# A minibinder for a Yersinia type 1 fimbrial protein

A phenylalanine on a helix is the only aromatic residue in the target site considered here, a surface made mostly of loops and rich in lysine. The target is a type 1 fimbrial protein from Yersinia, or possibly one domain of it, and the binder is a 63-residue minibinder. All structures are modeled, so every effect on binding is a prediction rather than a measurement.

Target sequence: MNINMKKKLIVTSLLAASVFASAANAANGSINVTGKIVASPCEIDTTKTTATVDLGNINLNKKDTIPAEKDITISLKNCPFTSKTATVKFNGTADGENFKLEGGAKGYVLQLIDTDGTTPIKFDKNAIALNMTGQPAHDLKYKVKFLKTGIKVADFEAASKSTGEVTATVNYEVTFN

Starting binder: MRVVAEREPGGFAIVAYLEDGEAVRFFFMEELPEDPEPALRRLRRAARRFAEEVERERAEEAR

Predicted complex (target, then binder):
Amino acid sequence: MNINMKKKLIVTSLLAASVFASAANAANGSINVTGKIVASPCEIDTTKTTATVDLGNINLNKKDTIPAEKDITISLKNCPFTSKTATVKFNGTADGENFKLEGGAKGYVLQLIDTDGTTPIKFDKNAIALNMTGQPAHDLKYKVKFLKTGIKVADFEAASKSTGEVTATVNYEVTFN
Amino acid sequence: MRVVAEREPGGFAIVAYLEDGEAVRFFFMEELPEDPEPALRRLRRAARRFAEEVERERAEEAR
């Protein structure tokens, strides 16, 4: 799973230079220390952010068996007190307004549900913005599930086996304002 | 092996019943054409091919 983060602010680190003077009766030297203190956007807390999810199995032998939805979390830390909103956008490979599954789960797509627990997140469209009220850490909790779409008739004869392992790669992008 | 079509809300399924009593279901959430039989025959034929592959794989696993 690749984590892509596009941001409008870049952390600038302090840079220090050292001059090493040597030998007896050697020359004098000076050491210049320069830097800049800047406010930075939030960081992704990778220890609390979901990297993988196992949604369970779809059983094609049984009618109407879709596994329960699962939670995913994007966790933010070290947020400056000046932060106002964070907005998330999900992308990867589209399947309509949803996310494409690869492998054996023909007739299904991956659907993401926004932090309100009900609103579908559309491919490459903004999710509900998080208001950041001066707190240094925030968790954005989404849901992910299979959505039944049906096999395309035109594709069925050419389709590979409808069973087997499925995967999806969903990338996210957090924009701070 | 028996392959049938079943109507479902929002679409239809092609169901292949395997010899061990299990079934493999293929869901199509589309409208069928006004004369659906040519399409259904093609879909049943394709579903049979997939189901025969599943039976072959199960026979190999049982060895």
């Amino acid at each position: 799973m690749n984590i892509n983060m596009k941001k409008k602010l870049i952390v600038t680190s302090l840079l220090a230079a050292s001059v090493f003077a040597s030998a007896a009766n050697a020359a004098n030297g000076s050491i210049n220390v320069t830097g800049k203190i800047v406010a930075s956007p939030c960081e992704i807390d990778t220890t609390k952010t979901t990297a993988t999810v196992d949604l369970g199995n779809i059983n094609l032998n049984k009618k109407d068996t879709i596994p329960a939805e699962k939670d995913i979390t994007i966790s933010l830390k070290n947020c400056p007190f000046t932060s106002k909103t964070a907005t998330v956008k999900f992308n990867g490979t589209a399947d309509g307004e949803n996310f494409k599954l690869e492998g054996g789960a023909k007739g299904y797509v991956l659907q993401l549900i926004d932090t309100d627990g009900t609103t579908p997140i559309k491919f490459d469209k903004n999710a509900i913005a998080l208001n950041m009220t001066g707190q240094p850490a925030h968790d954005l909790k989404y849901k992910v599930k299979f959505l039944k779409t049906g096999i395309k008739v035109a594709d069925f004869e050419a389709a590979s086996k409808s069973t087997g392992e499925v995967t999806a790669t969903v990338n996210y992008e957090v924009t701070f304002n | 092996m028996r392959v049938v079509a079943e109507r479902e809300p929002g679409g239809f399924a092609i169901v292949a019943y395997l010899e061990d009593g299990e079934a493999v279901r293929f869901f199509f959430m589309e409208e069928l054409p006004e004369d659906p039989e040519p399409a259904l025959r093609r879909l049943r034929r394709a579903a049979r091919r997939f189901a025969e592959e599943v039976e072959r794989e199960r026979a190999e696993e049982a060895r």

Each design adds substitutions to the baseline, the best binder so far, and is compared with it. The starting binder cannot be placed on the target with confidence.

## The third strand and the loop beyond it

With M29P, in the loop after the binder's third strand, predicted affinity falls. Proline restricts the backbone and removes its amide hydrogen, but neither version has a reliable pose, so no contacts explain the loss.

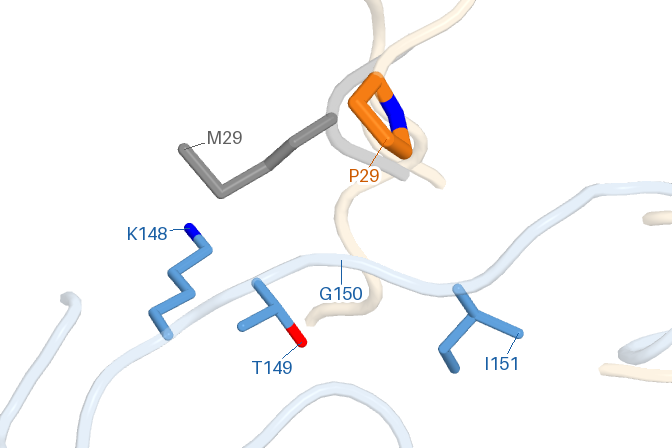
M29P near target Lys148, Thr149, Gly150 and Ile151, with the old side chain gray, the new one orange and target residues blue. The close-ups each come from a single predicted structure, whose polar contacts are dashed; only those that persist from model to model count as bonds in the text.

V24Y, in the third strand, gives higher predicted affinity. The binder now takes a defined position, with its Tyr24 resting against target Lys62. A broad ring probably covers the hydrocarbon part of a lysine better than a short valine can. This design becomes the baseline.

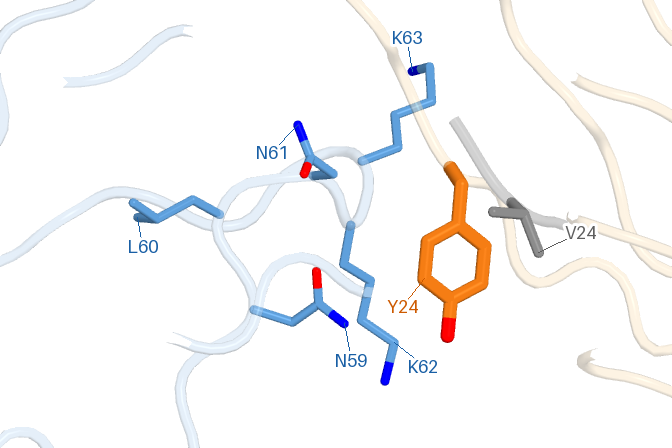
V24Y beside the target segment from Asn59 to Lys63.

Predicted affinity is far lower for V15Y+Y24S, which alters the second and third strands. In the baseline, binder Val15 only grazes target Lys63, while binder Tyr24 lies against target Lys62; the new design has no dependable placement. Losing the ring at position 24 is a plausible cause, though added bulk at position 15 could also contribute.

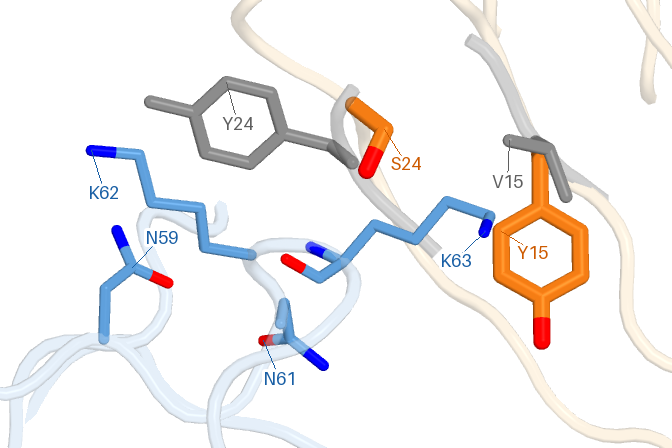
V15Y+Y24S with target Asn59, Asn61, Lys62 and Lys63.

A23Q+E30M changes both the third strand and the loop, and predicted affinity falls. Binder Ala23 contacts target Lys63 and shares a backbone hydrogen bond with it, while binder Glu30 touches target Val153 and hydrogen-bonds to its backbone. With both replaced, the pose becomes uncertain. Methionine cannot reproduce a carboxylate's hydrogen bonding, but this design does not separate the two substitutions.

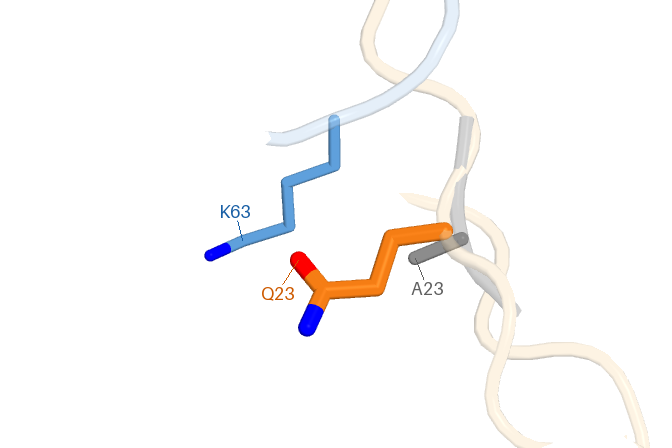
The A23Q substitution beside target Lys63.

## The hydrophobic patch and its rim

Under F26L, in the third strand, predicted affinity falls sharply. Binder Phe26 fits against target Asn61, Ile151 and Phe156, the helical phenylalanine, bridging parts of the target that are distant in sequence. With leucine there is no convincing pose, which suggests that hydrophobicity is insufficient without the ring's size and flat shape.

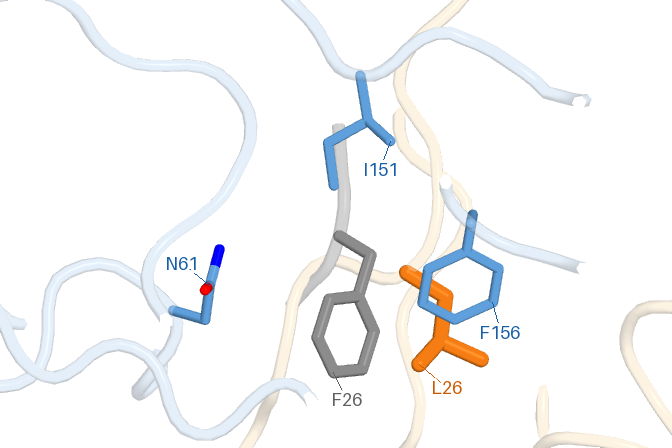
F26L among target Asn61, Ile151 and Phe156.

F26T also has lower predicted affinity than the baseline. The small, partly polar threonine presumably cannot span target Asn61, Ile151 and Phe156, and the binder's position is again unresolved. The contacts do not explain why the penalty is milder than with leucine.

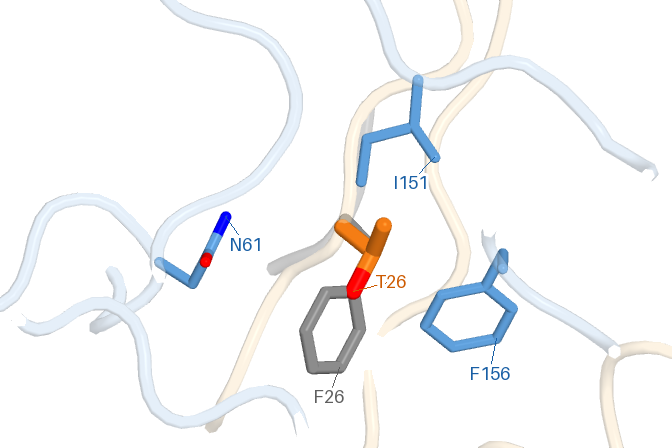
F26T among target Asn61, Ile151 and Phe156.

For R42V, in the binder's helix, predicted affinity is lower. Binder Arg42 has no persistent target contact in this baseline, yet the valine design loses its defined pose. The effect may be indirect, since valine's branching close to the backbone suits a helix poorly.

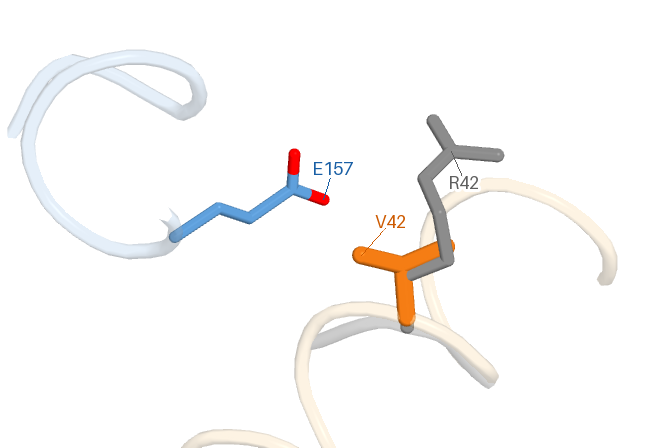
R42V near target Glu157.

When the loop carries E30A, predicted affinity falls steeply. Alanine has no side-chain group to replace the hydrogen bond from binder Glu30 to the backbone of target Val153, and it offers less packing surface. No reliable complex emerges, suggesting that the glutamate helps anchor the loop.

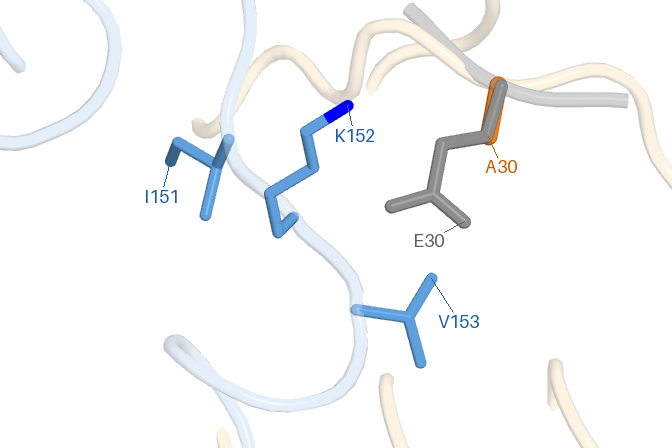
E30A beside target Ile151, Lys152 and Val153.

F26M+L43E, pairing a strand substitution with a helix substitution, gives far lower predicted affinity. Binder Phe26 meets target Asn61, Ile151 and Phe156, and binder Leu43 covers target Val153 and Phe156. The new design has no settled pose. Removing the ring, bringing a charge to a nonpolar patch, or both could be responsible.

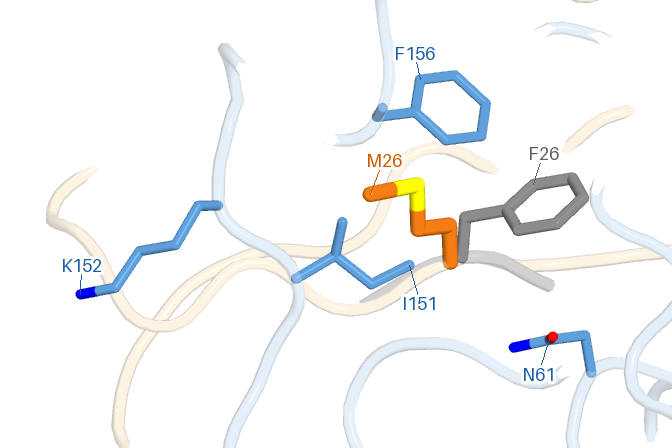
The F26M substitution with target Asn61, Ile151, Lys152 and Phe156.

## The surface around target Lys152 and Val153

With M29D in the loop, predicted affinity rises. Binder Met29 leans on target Thr149, whereas the aspartate contacts target Gly150 and Lys152, forms a salt bridge with that lysine, and makes a backbone-to-backbone hydrogen bond with target Ile151. Complementary charge and backbone pairing probably both help. Elsewhere, binder Glu53 gains contact with target Thr163, and binder Phe28 loses contact with target Lys152. The baseline now carries V24Y+M29D.

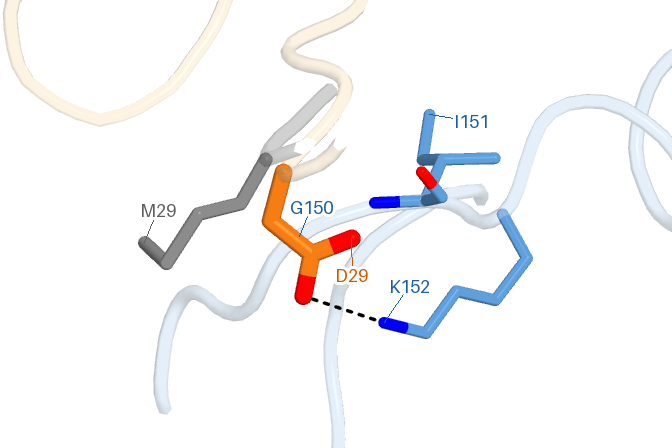
M29D beside target Gly150, Ile151 and Lys152.

R42V on this baseline gives far lower predicted affinity. Here binder Arg42 lies against target Glu157 and forms a salt bridge, while the valine design has no trustworthy pose. Losing that charge pair may explain why the same substitution costs more than before: a residue's role depends on the rest of the design.

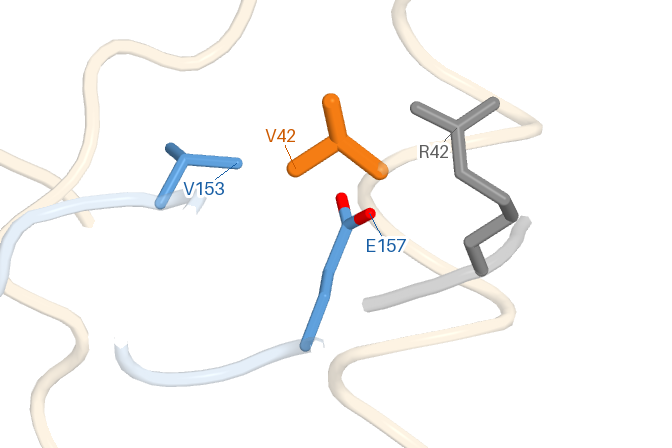
R42V with target Val153 and Glu157.

Predicted affinity falls heavily with E30I. Binder Glu30 now touches target Lys152 as well as Val153 and still hydrogen-bonds to the valine's backbone. Isoleucine leaves the placement uncertain, as alanine does, so nonpolar bulk seems a poor replacement for that hydrogen bond.

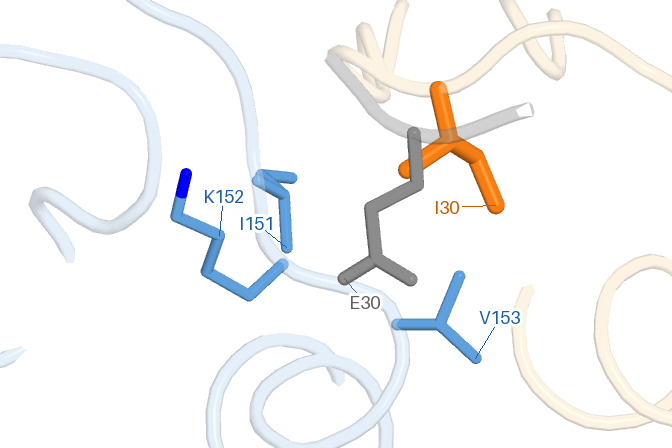
E30I beside target Ile151, Lys152 and Val153.

F28L, in the third strand, leaves predicted affinity far lower. Binder Phe28 nestles among target Ile151, Val153 and Phe156, and the leucine design cannot be confidently positioned. The smaller side chain probably fills this hydrophobic patch less well and gives up contact between aromatic rings.

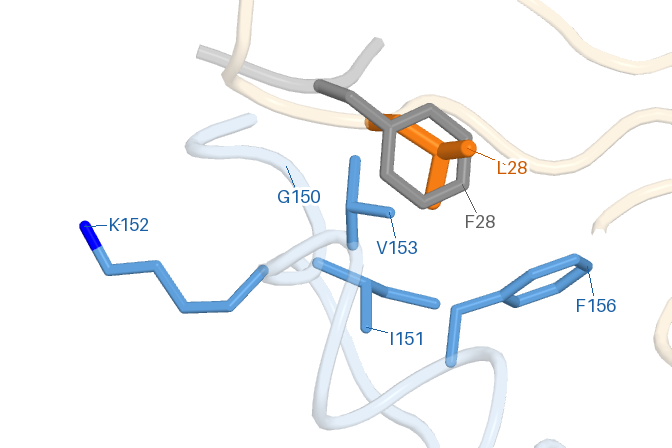
F28L with target Ile151, Val153, Phe156 and their neighbors.

## The helix end and the paired strand

For E61R, near the end of the binder's helix, predicted affinity is far lower. Binder Glu61 only brushes target Ala27 and Asn57, so its contacts hardly account for the loss of a defined pose. One possibility is that a switch to positive charge is unfavorable near a lysine-rich site.

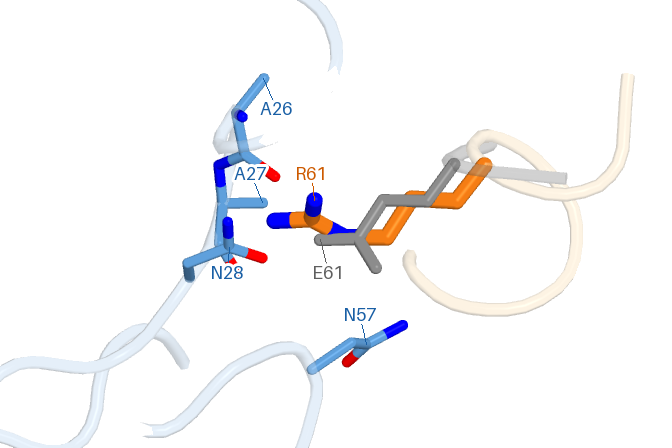
E61R near target Ala26, Ala27, Asn28 and Asn57.

Back in the third strand, F26S makes predicted affinity fall sharply. In this baseline, binder Phe26 reaches target Lys106 in addition to Asn61, Ile151 and Phe156. Serine yields no reliable pose, probably because it leaves most of the ring's space empty.

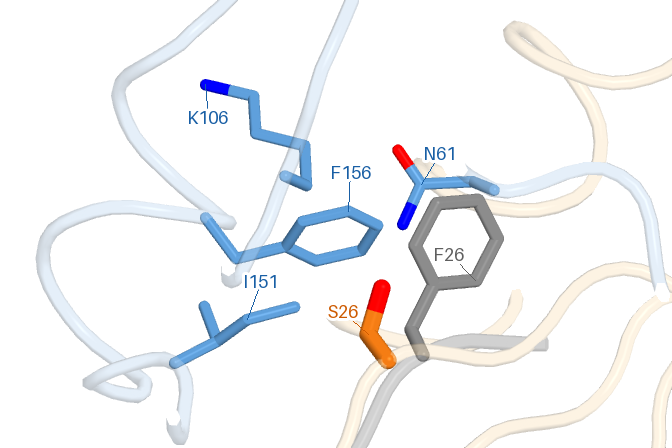
F26S among target Asn61, Lys106, Ile151 and Phe156.

With R25D+F27Y, both in the third strand, predicted affinity is far higher. Binder Arg25 holds a positive charge close to target Lys148. Aspartate removes that like-charge pairing, keeps the backbone-to-backbone hydrogen bond with target Asn61, and adds a bond from its own backbone to the same asparagine.

Binder Tyr27 preserves the phenylalanine's contact with target Gly150 and its backbone pairing with target Ile151, and it also lies against target Lys148. In the helix, binder Phe50 gains contact with target Ser160. Relief of repulsion and extra packing are both plausible contributors, but neither substitution is tested alone. Both enter the baseline.

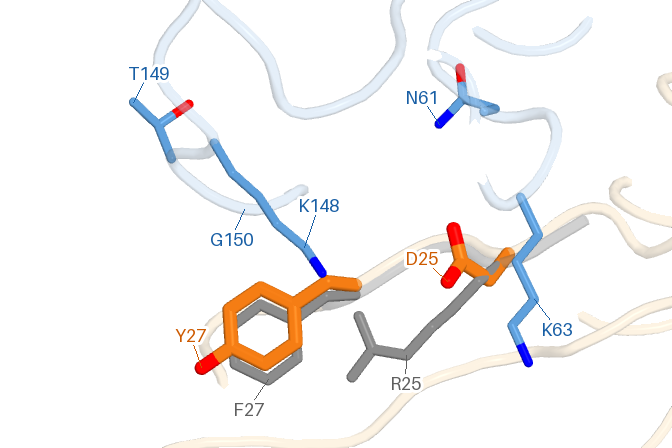
R25D+F27Y with target Asn61, Lys63, Lys148, Thr149 and Gly150.

When A23Q is made by itself, predicted affinity falls. Binder Gln23 retains both the packing and the backbone hydrogen bond that alanine makes with target Lys63, so the contacts do not explain the difference. The longer, more flexible side chain may carry a cost without adding an interaction.

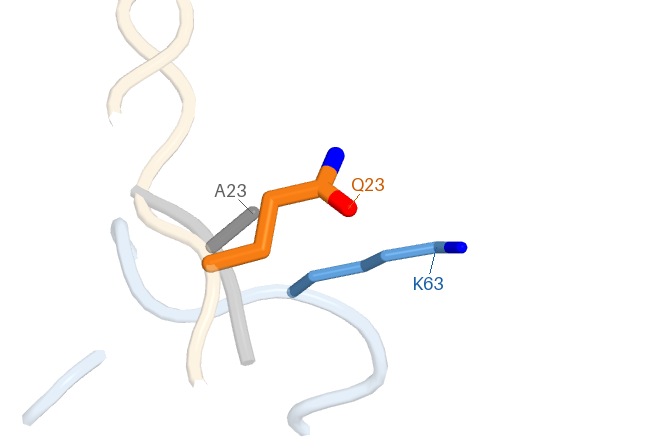
A23Q beside target Lys63.

## The whole interface

The best design carries V24Y+R25D+F27Y+M29D. Its predicted affinity is far higher than that of the starting binder, and its interface is modeled with confidence.

Final binder: MRVVAEREPGGFAIVAYLEDGEAYDFYFDEELPEDPEPALRRLRRAARRFAEEVERERAEEAR

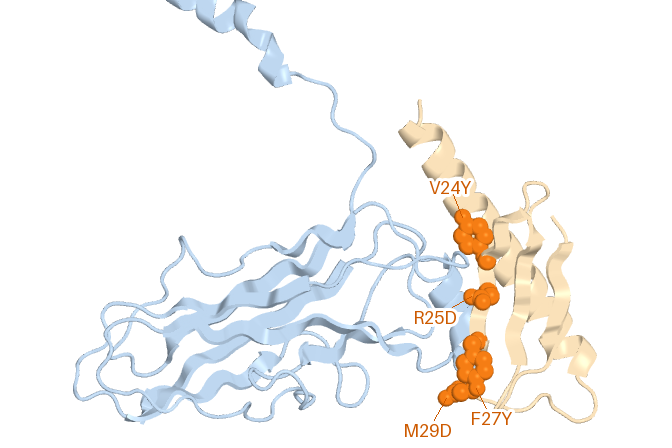
The final complex, with the target pale blue, the binder pale orange and side chains that differ from the start as orange spheres.

The predictions favor a binder whose third strand and adjoining loop pair with the target's backbone. Binder positions 23 and 25 bond to target Lys63 and Asn61, respectively, and positions 27 and 29 to target Ile151. Phenylalanine is preferred at binder positions 26 and 28, against target Ile151 and Phe156. From the helix, binder Leu43, Ala46 and Ala47 also pack around target Phe156, and binder Phe50 covers a neighboring surface, although none of these four is tested individually.

Around this core, the models favor side chains that complement the target's charged and polar groups. On the binder, these are Tyr24 against target Lys62, Asp29 opposite target Lys152, Glu30 at the backbone of target Val153, and Arg42 opposite target Glu157. Binder Asp25 and Tyr27 are favored as a pair, replacing a like charge near target Lys148 with packing.

The predictions argue against smaller, nonaromatic residues at binder positions 26 and 28 and nonpolar replacements at position 30. They also disfavor glutamine at 23, proline at 29, valine at 42 and arginine at 61.